The target is protein TusB from Enterobacterales: MLHLLIHSPFKCDFNALLRMLAGGDDVLLLQDGVLAALVESHSLNCLLEKDISLHVLREDVVARGLSAQISPKAGMVSYTDFVALTVKHPKQMTW

The starting binder is an antibody Fv, numbered sequentially along each chain: VH: EVQLVESGGGLIQPGGSLRLSCAASGFTFRDFAMSWVRQAPGKGLEWVSVIIDENKPKYADSVKGRFTISRDNSKNTLYLQMSSLRAEDTAVYYCARIYHEPLDYWGQGTMVTVSS VL: DIQMTQSPFTLSASVGDRVTITCRASQSIFSFLNWYQQKPGKAPKLLIYAATDLQSGVPSRFSGSESGTDFTLTISSLQPEDFATYYCQQNKSLRSTFGQGTKVEIK

The predicted pose of the binder on its target:
């Protein structure tokens, strides 16, 4: 399953996202959702505890000037990769 | 500059134990996931293990239950504890850093030989 | 696990030739495919990540492409320093896997 986080983890029900995650899921952070992947953040630690693949959209990180602050533990995907992920996954949730 | 230096390799008998170390410098070690990759003489690369943080390491099936990956962020050091060693574990063992997804820096490797 | 089938195992080419190496994944890995170069007695070096993106400092004669589960590394004009073994790697899964390798020999 693909989970898209588009809102800041501080302004949405982030705990509901965490409860819905299953092993093997992909989590893609978009827009203000990229704030969930800041180095040493609580939201990052919670996500990394799950058996999931974590990604951030490169374009949204650059647009916010966060390139140096996004954890190297999160994958960095292009807009093309984002489109490919959304086309390939039969089930998606947006947060 | 990023440096990774493996040590602890050597000759060991089948069934023996050995601990490999990887000393990291030139980057904030605790911020990076780390991996062990091995290469048997004359053979290709084989992924061995990954550690993202101190929780939920992953292992190749060929080593699961015998090898333990760990890290000490206060010492900037990655470890591979190997036990119940077999002849097929004979290889050069590389330490590698994961930067978002690829293995962007590799150490020089340390040789482990398992032989009677 | 996701299996990577790399071909050819060995190829011989002359300086200036166009060289193509192929990897096939056993299932969809999107663009999570990397290429590495390894020279004799040395550690591997990252060439290409995300299937098509060139690592900093890698010459532009190297390129990557993808189509479905098939991935290609191309060297547009082979140079003497390109004598090496090349590996693909999927990292879609935390349980990463490598292709078998392709040894490029200069004639």

Every structure and effect on binding described here is predicted by computation, not measured.

## Variant 1: Three aromatic residues

Heavy-chain Phe32Gln + Tyr99Phe and light-chain Phe32Gly go into the starting design, our first reference. Both original heavy-chain rings rest on target Pro72, while light-chain Phe32 lies against target His55 and Val77.

Predicted affinity falls sharply, and the variant has no reliable docked position. Losing two rings probably costs more than losing a tyrosine hydroxyl, but the three effects cannot be separated here.

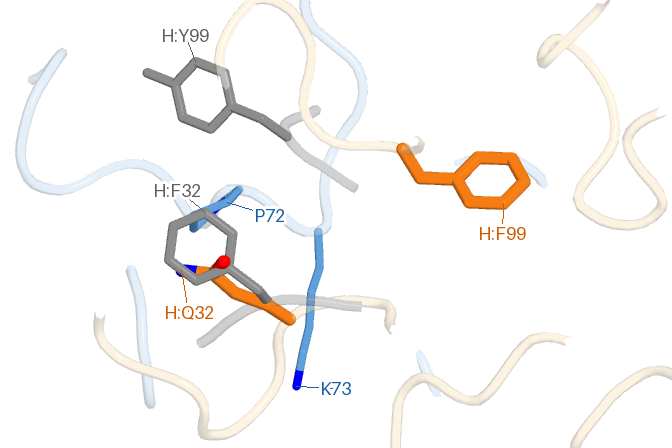
Heavy-chain Phe32Gln + Tyr99Phe is laid onto the reference pose, with old side chains gray, new ones orange, and target Pro72 and Lys73 blue. These views use one predicted model apiece and draw its polar contacts as dashes; the description keeps to bonds found in a majority of the models.

## Variant 2: Histidine in CDR-H3

This variant combines heavy-chain Asp31Glu + His100Gln with light-chain Phe30Leu. Asp31 touches target Pro72 near the like-charged Glu40. His100 hydrogen-bonds with the target backbone at Pro72 and Ala74 and contacts Gly75 and Met76. Phe30 covers target Ala84, Leu85 and Lys88.

The combination ranks worse. Its placement is too uncertain to assign contacts, though glutamine may be a poor replacement for a flat ring with so many neighbours.

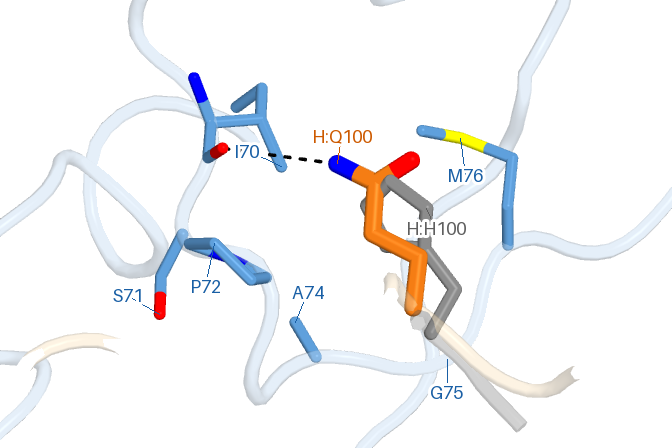
Heavy-chain His100Gln is shown with target Ile70, Ser71, Pro72, Ala74, Gly75 and Met76.

## Variant 3: Light-chain polar residues

The substitutions are light-chain Ser28Asn + Ser31Ala + Asp53Glu. Ser28 grazes target Lys88, Ser31 hydrogen-bonds to target Asp81, and Asp53 forms a salt bridge with target Arg58.

Predicted affinity is about the same, so the reference stays. Asn28 still grazes Lys88, but the hydrogen bond and salt bridge are gone. They may contribute little, perhaps because water serves these polar groups nearly as well.

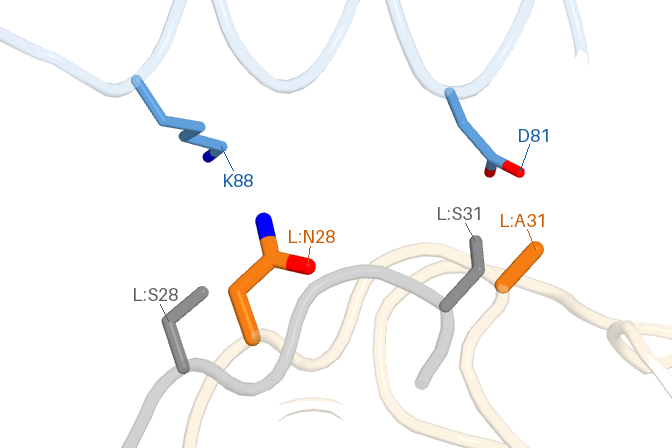
Light-chain Ser28Asn + Ser31Ala appears beside target Asp81 and Lys88.

## Variant 4: Leucines and rings

In light-chain Phe30Leu + Leu94Tyr, the outgoing phenylalanine lies on target Ala84, Leu85 and Lys88, while the outgoing leucine, in CDR-L3, has no lasting partner.

The pair is predicted to strengthen binding greatly and becomes the reference. Leu30 keeps the contacts with Ala84 and Leu85, and Tyr94 hydrogen-bonds to the backbone of target Lys73. The gain could come from tyrosine's reach, leucine's easier fit on the target helix, or both.

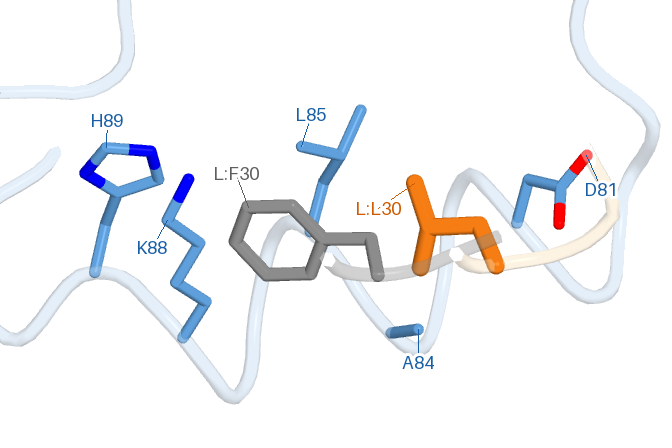
Light-chain Phe30Leu is shown with target Asp81, Ala84, Leu85, Lys88 and His89.

## Variant 5: A hydroxyl in CDR-L1

Light-chain Phe32Tyr adds a hydroxyl to the ring that sits against target His55 and Val77.

Predicted affinity rises, and the substitution is carried forward. Tyr32 retains both contacts, reaches target Gly75 and hydrogen-bonds to His55. Adding a polar bond without giving up packing is the likely benefit, even though light-chain Glu66 now sits near the like-charged target Asp81.

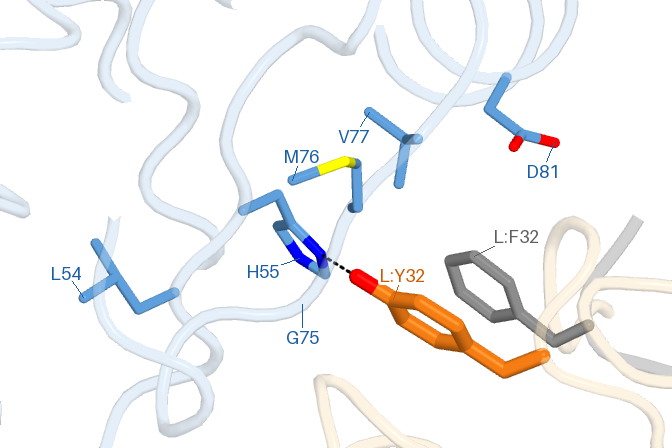
Light-chain Phe32Tyr is drawn among target residues including His55, Gly75 and Val77.

## Variant 6: A charge reversal

Heavy-chain Glu101Arg replaces a CDR-H3 residue that makes no consistent contact with the target.

The variant ranks about level with the reference and is not kept. Arg101 hydrogen-bonds to the target backbone at Leu54 and Lys73 and leans on Gly75, while light-chain Ser93 loses its hydrogen bond to target Ser53. The gains and the loss may cancel.

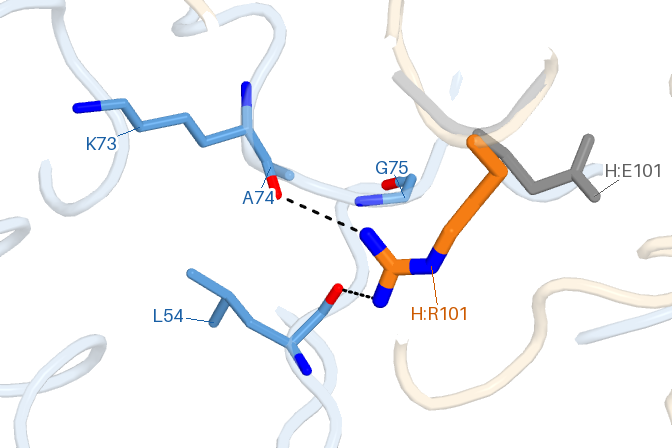
Heavy-chain Glu101Arg appears with target Leu54, Lys73, Ala74 and Gly75.

## Variant 7: Two packing positions

Heavy-chain Tyr99Leu comes with light-chain Leu30Lys. Tyr99 rests on target Pro72, and Leu30 currently touches target Asp81 and Leu85.

This pair is far inferior by the score, and no dependable pose emerges. Leucine may miss the flat contact a ring offers proline, and lysine's charge may be awkward against Leu85 despite the nearby aspartate. Either could be responsible.

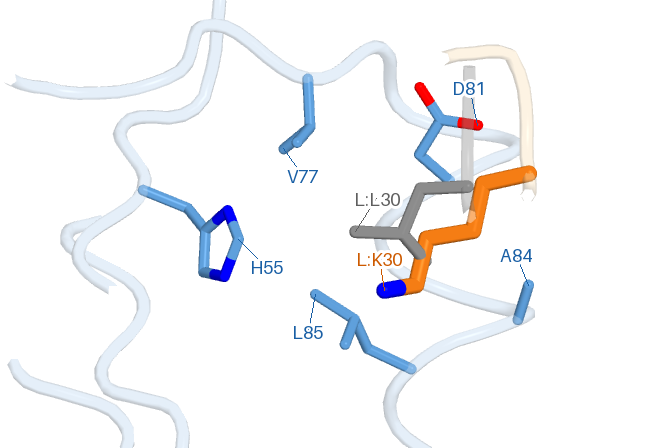
Light-chain Leu30Lys is shown near target residues including Asp81, Ala84 and Leu85.

## Variant 8: CDR-H2, CDR-H3 and CDR-L3

Heavy-chain Asn55Ser + Glu101Arg joins light-chain Lys92Tyr. Neither old heavy-chain residue has a steady partner. Lys92 forms a salt bridge with target Asp26 but also lies near the positive target Lys88.

The variant ranks better and becomes the reference. Tyr92 hydrogen-bonds to Asp26 and packs against it, Lys88 and target His55. Arg101 meets target Gly75 and the Leu54 backbone, while Ser55 remains free.

Since Glu101Arg alone changes little, Tyr92 is a plausible contributor: it keeps a polar link, adds surface and removes a repulsion. The substitutions may also work together.

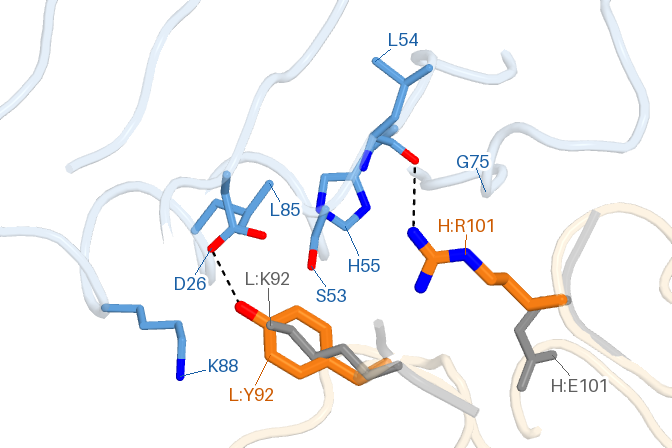
Light-chain Lys92Tyr and heavy-chain Glu101Arg are drawn with target residues including Asp26, Leu54, His55, Gly75 and Lys88.

## Variant 9: CDR-L1 and CDR-L3

Next is light-chain Gln27Glu + Leu30Asn + Tyr94Leu. Gln27 brushes target Lys88, and Leu30 sits on target Asp81, Ala84 and Leu85. Tyr94 by now only skims target Ile52 and Lys73.

Predicted affinity falls steeply, leaving no trustworthy arrangement to inspect. Polar asparagine may suit the nonpolar patch poorly, as suspected for lysine, but undoing the tyrosine from variant 4 could matter too.

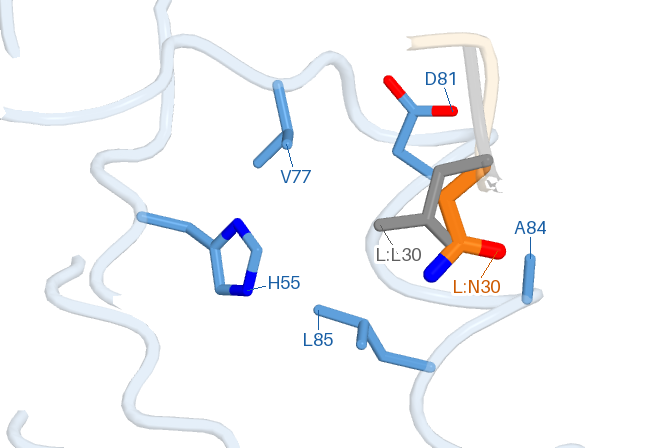
Light-chain Leu30Asn is laid onto the reference pose near target Asp81, Ala84 and Leu85.

## Variant 10: Arginine in CDR-H1

Heavy-chain Arg30Ser shortens a residue that, in this reference, hydrogen-bonds to target Lys73 through its own backbone.

The ranking hardly moves, and Arg30 stays. Serine makes the same bond, which probably explains why the side chain matters so little here.

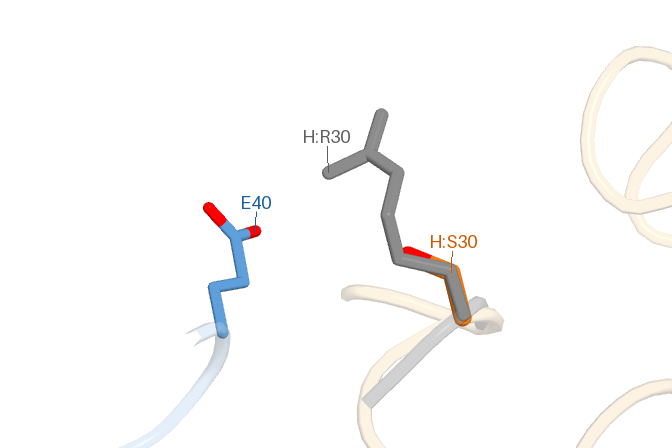
Heavy-chain Arg30Ser is shown beside target Glu40.

## Variant 11: An acid and an amide

Heavy-chain His100Glu is paired with light-chain Tyr32Asn. His100 nestles against target Ile70, Pro72 and Met76 and bonds to the backbone of that stretch. Tyr32 engages target His55, Gly75 and Val77.

The pair is predicted to weaken binding greatly. Glu100 keeps the backbone bond with Pro72, still touches Met76 and gains a salt bridge with target Arg58, but loses histidine's other contacts. Asn32 has no stable partner. The new charge pair apparently cannot make up for two well-seated rings.

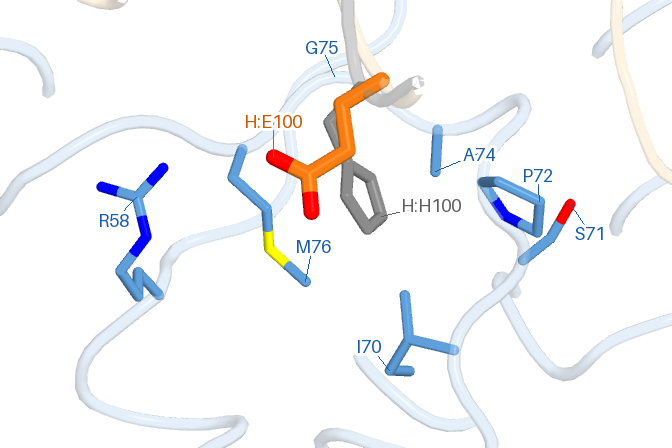
Heavy-chain His100Glu appears with target residues including Arg58, Ile70, Pro72 and Met76.

## Variant 12: Light-chain positions 30 and 92

Light-chain Leu30Ile + Tyr92Lys changes the leucine on target Asp81, Ala84 and Leu85, and the tyrosine on target Asp26, His55 and Lys88.

The result is inferior by the score. Ile30 touches only Leu85, and light-chain Ser31 loses its backbone bond to Asp81. Lys92 regains the Asp26 salt bridge but again sits near Lys88. Isoleucine's branching close to the backbone and the restored repulsion are both plausible costs.

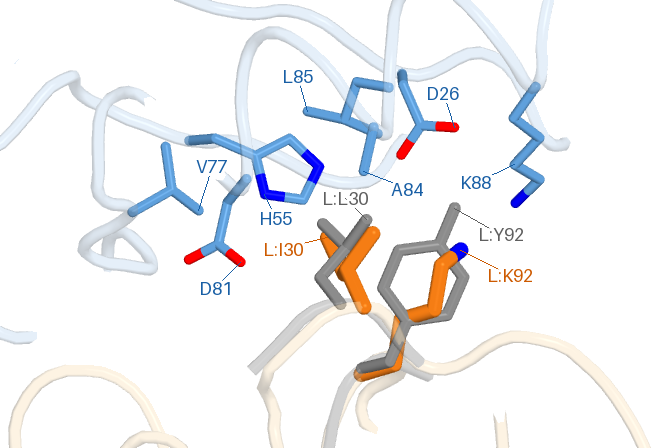
Light-chain Leu30Ile + Tyr92Lys is drawn with target residues including Asp26, His55, Leu85 and Lys88.

## Variant 13: Proline, phenylalanine and tryptophan

Heavy-chain Ala33Pro + Tyr99Phe accompanies light-chain Tyr94Trp. Ala33 and Tyr94 both lightly touch target Lys73, Tyr94 also skims target Ile52, and Tyr99 lies on target Pro72.

Predicted affinity is essentially unchanged, and the reference stands. Pro33 packs against Pro72 and Lys73, Phe99 stays on Pro72, and Trp94 remains peripheral. The backbones of heavy-chain Arg30 and Ile52 lose their bonds to Lys73, possibly offsetting the added packing. The Tyr99 hydroxyl looks dispensable, which points to the two lost rings in variant 1.

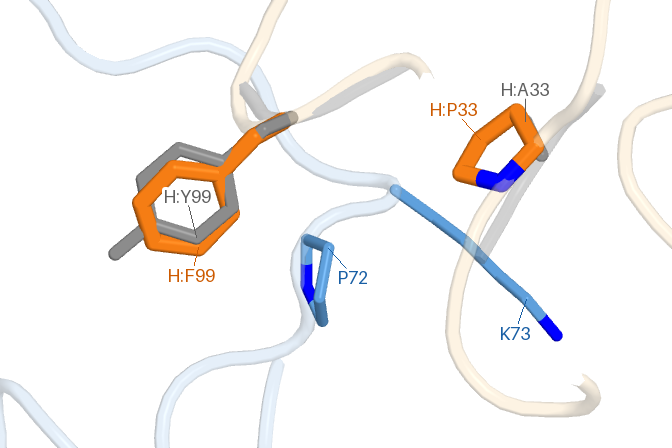
Heavy-chain Ala33Pro + Tyr99Phe is shown with target Pro72 and Lys73.

## Variant 14: The first loop of each chain

The substitutions are heavy-chain Phe32Glu and light-chain Ser31Gly. Phe32 lies against target Pro72, and Ser31 bonds to target Asp81 through both backbone and side chain.

This variant ranks far worse. Glu32 still touches Pro72, Gly31 keeps only the backbone bond, and heavy-chain His100 loses its bond to target Ser71. Because variant 3 tolerates losing the serine hydroxyl, a charge against proline is the likelier problem, although glycine's flexibility may contribute.

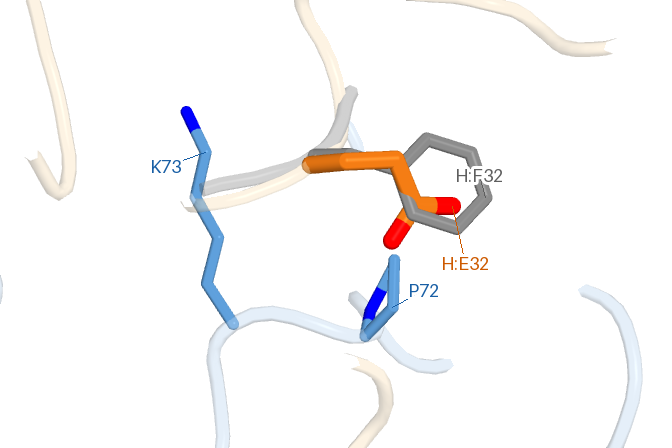
Heavy-chain Phe32Glu appears beside target Pro72 and Lys73.

## Variant 15: CDR-H1 and CDR-H2

Here the substitutions are heavy-chain Asp31Glu + Ala33Leu + Asp53Ala. Asp31 touches target Val39 near the like-charged Glu40. Ala33 and Asp53 just reach target Lys73, and Asp53 also brushes target Leu48.

Predicted affinity rises, making this the reference. Glu31 packs against Val39 and Glu40, Leu33 rests on Lys73, and Ala53 makes only glancing contact. Heavy-chain Ser55 gains a hydrogen bond to target Glu49, while heavy-chain Ile52 lets go of Lys73. Fuller packing and one fewer negative charge near the target's glutamates may help, but no substitution is tested alone.

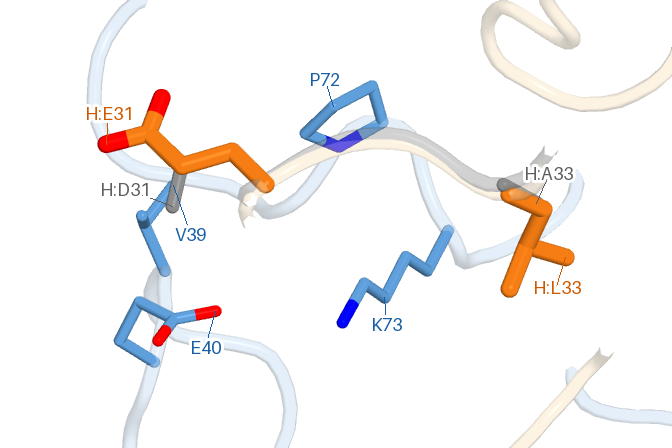
Heavy-chain Asp31Glu + Ala33Leu is drawn with target Val39, Glu40, Pro72 and Lys73.

## What TusB wants from a binder

Variant 15 is the best design overall and ranks far better than the start. It carries heavy-chain Asp31Glu + Ala33Leu + Asp53Ala + Asn55Ser + Glu101Arg and light-chain Phe30Leu + Phe32Tyr + Lys92Tyr + Leu94Tyr.

Its sequence is: VH: EVQLVESGGGLIQPGGSLRLSCAASGFTFREFLMSWVRQAPGKGLEWVSVIIAESKPKYADSVKGRFTISRDNSKNTLYLQMSSLRAEDTAVYYCARIYHRPLDYWGQGTMVTVSS VL: DIQMTQSPFTLSASVGDRVTITCRASQSILSYLNWYQQKPGKAPKLLIYAATDLQSGVPSRFSGSESGTDFTLTISSLQPEDFATYYCQQNYSYRSTFGQGTKVEIK

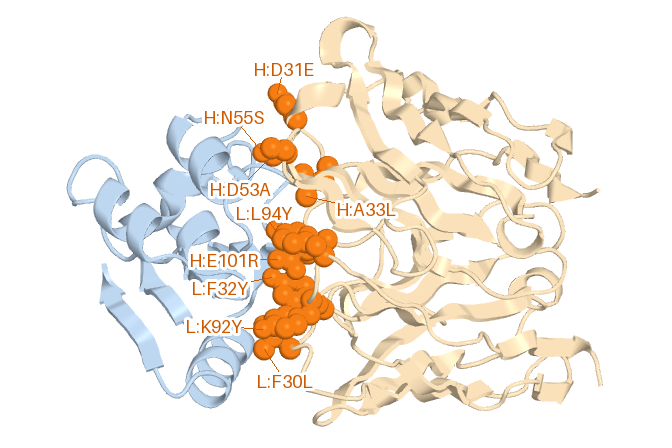
The final complex shows the target in pale blue, the binder in pale orange, and side chains that differ from the start as orange spheres.

The predictions favor rings around target Pro72: heavy-chain Phe32, tyrosine or phenylalanine at heavy-chain 99, and heavy-chain His100, which also bonds to the target backbone. Nearby, heavy-chain Glu31, Leu33 and Ala53 are favored as a group.

On the light chain, they favor tyrosines that both pack and hydrogen-bond: Tyr32 at target His55, the only gain traced to a single substitution, and probably Tyr92 between target Asp26 and Lys88. Light-chain Leu30, on target Ala84 and Leu85, is favored together with light-chain Tyr94, whose faint later contacts leave its role unexplained.

The predictions argue against trading the central rings for small, flexible or charged side chains, and against lysine, asparagine or isoleucine at light-chain 30, though all of these appear only in combinations. They give little reason to chase salt bridges at the expense of close packing.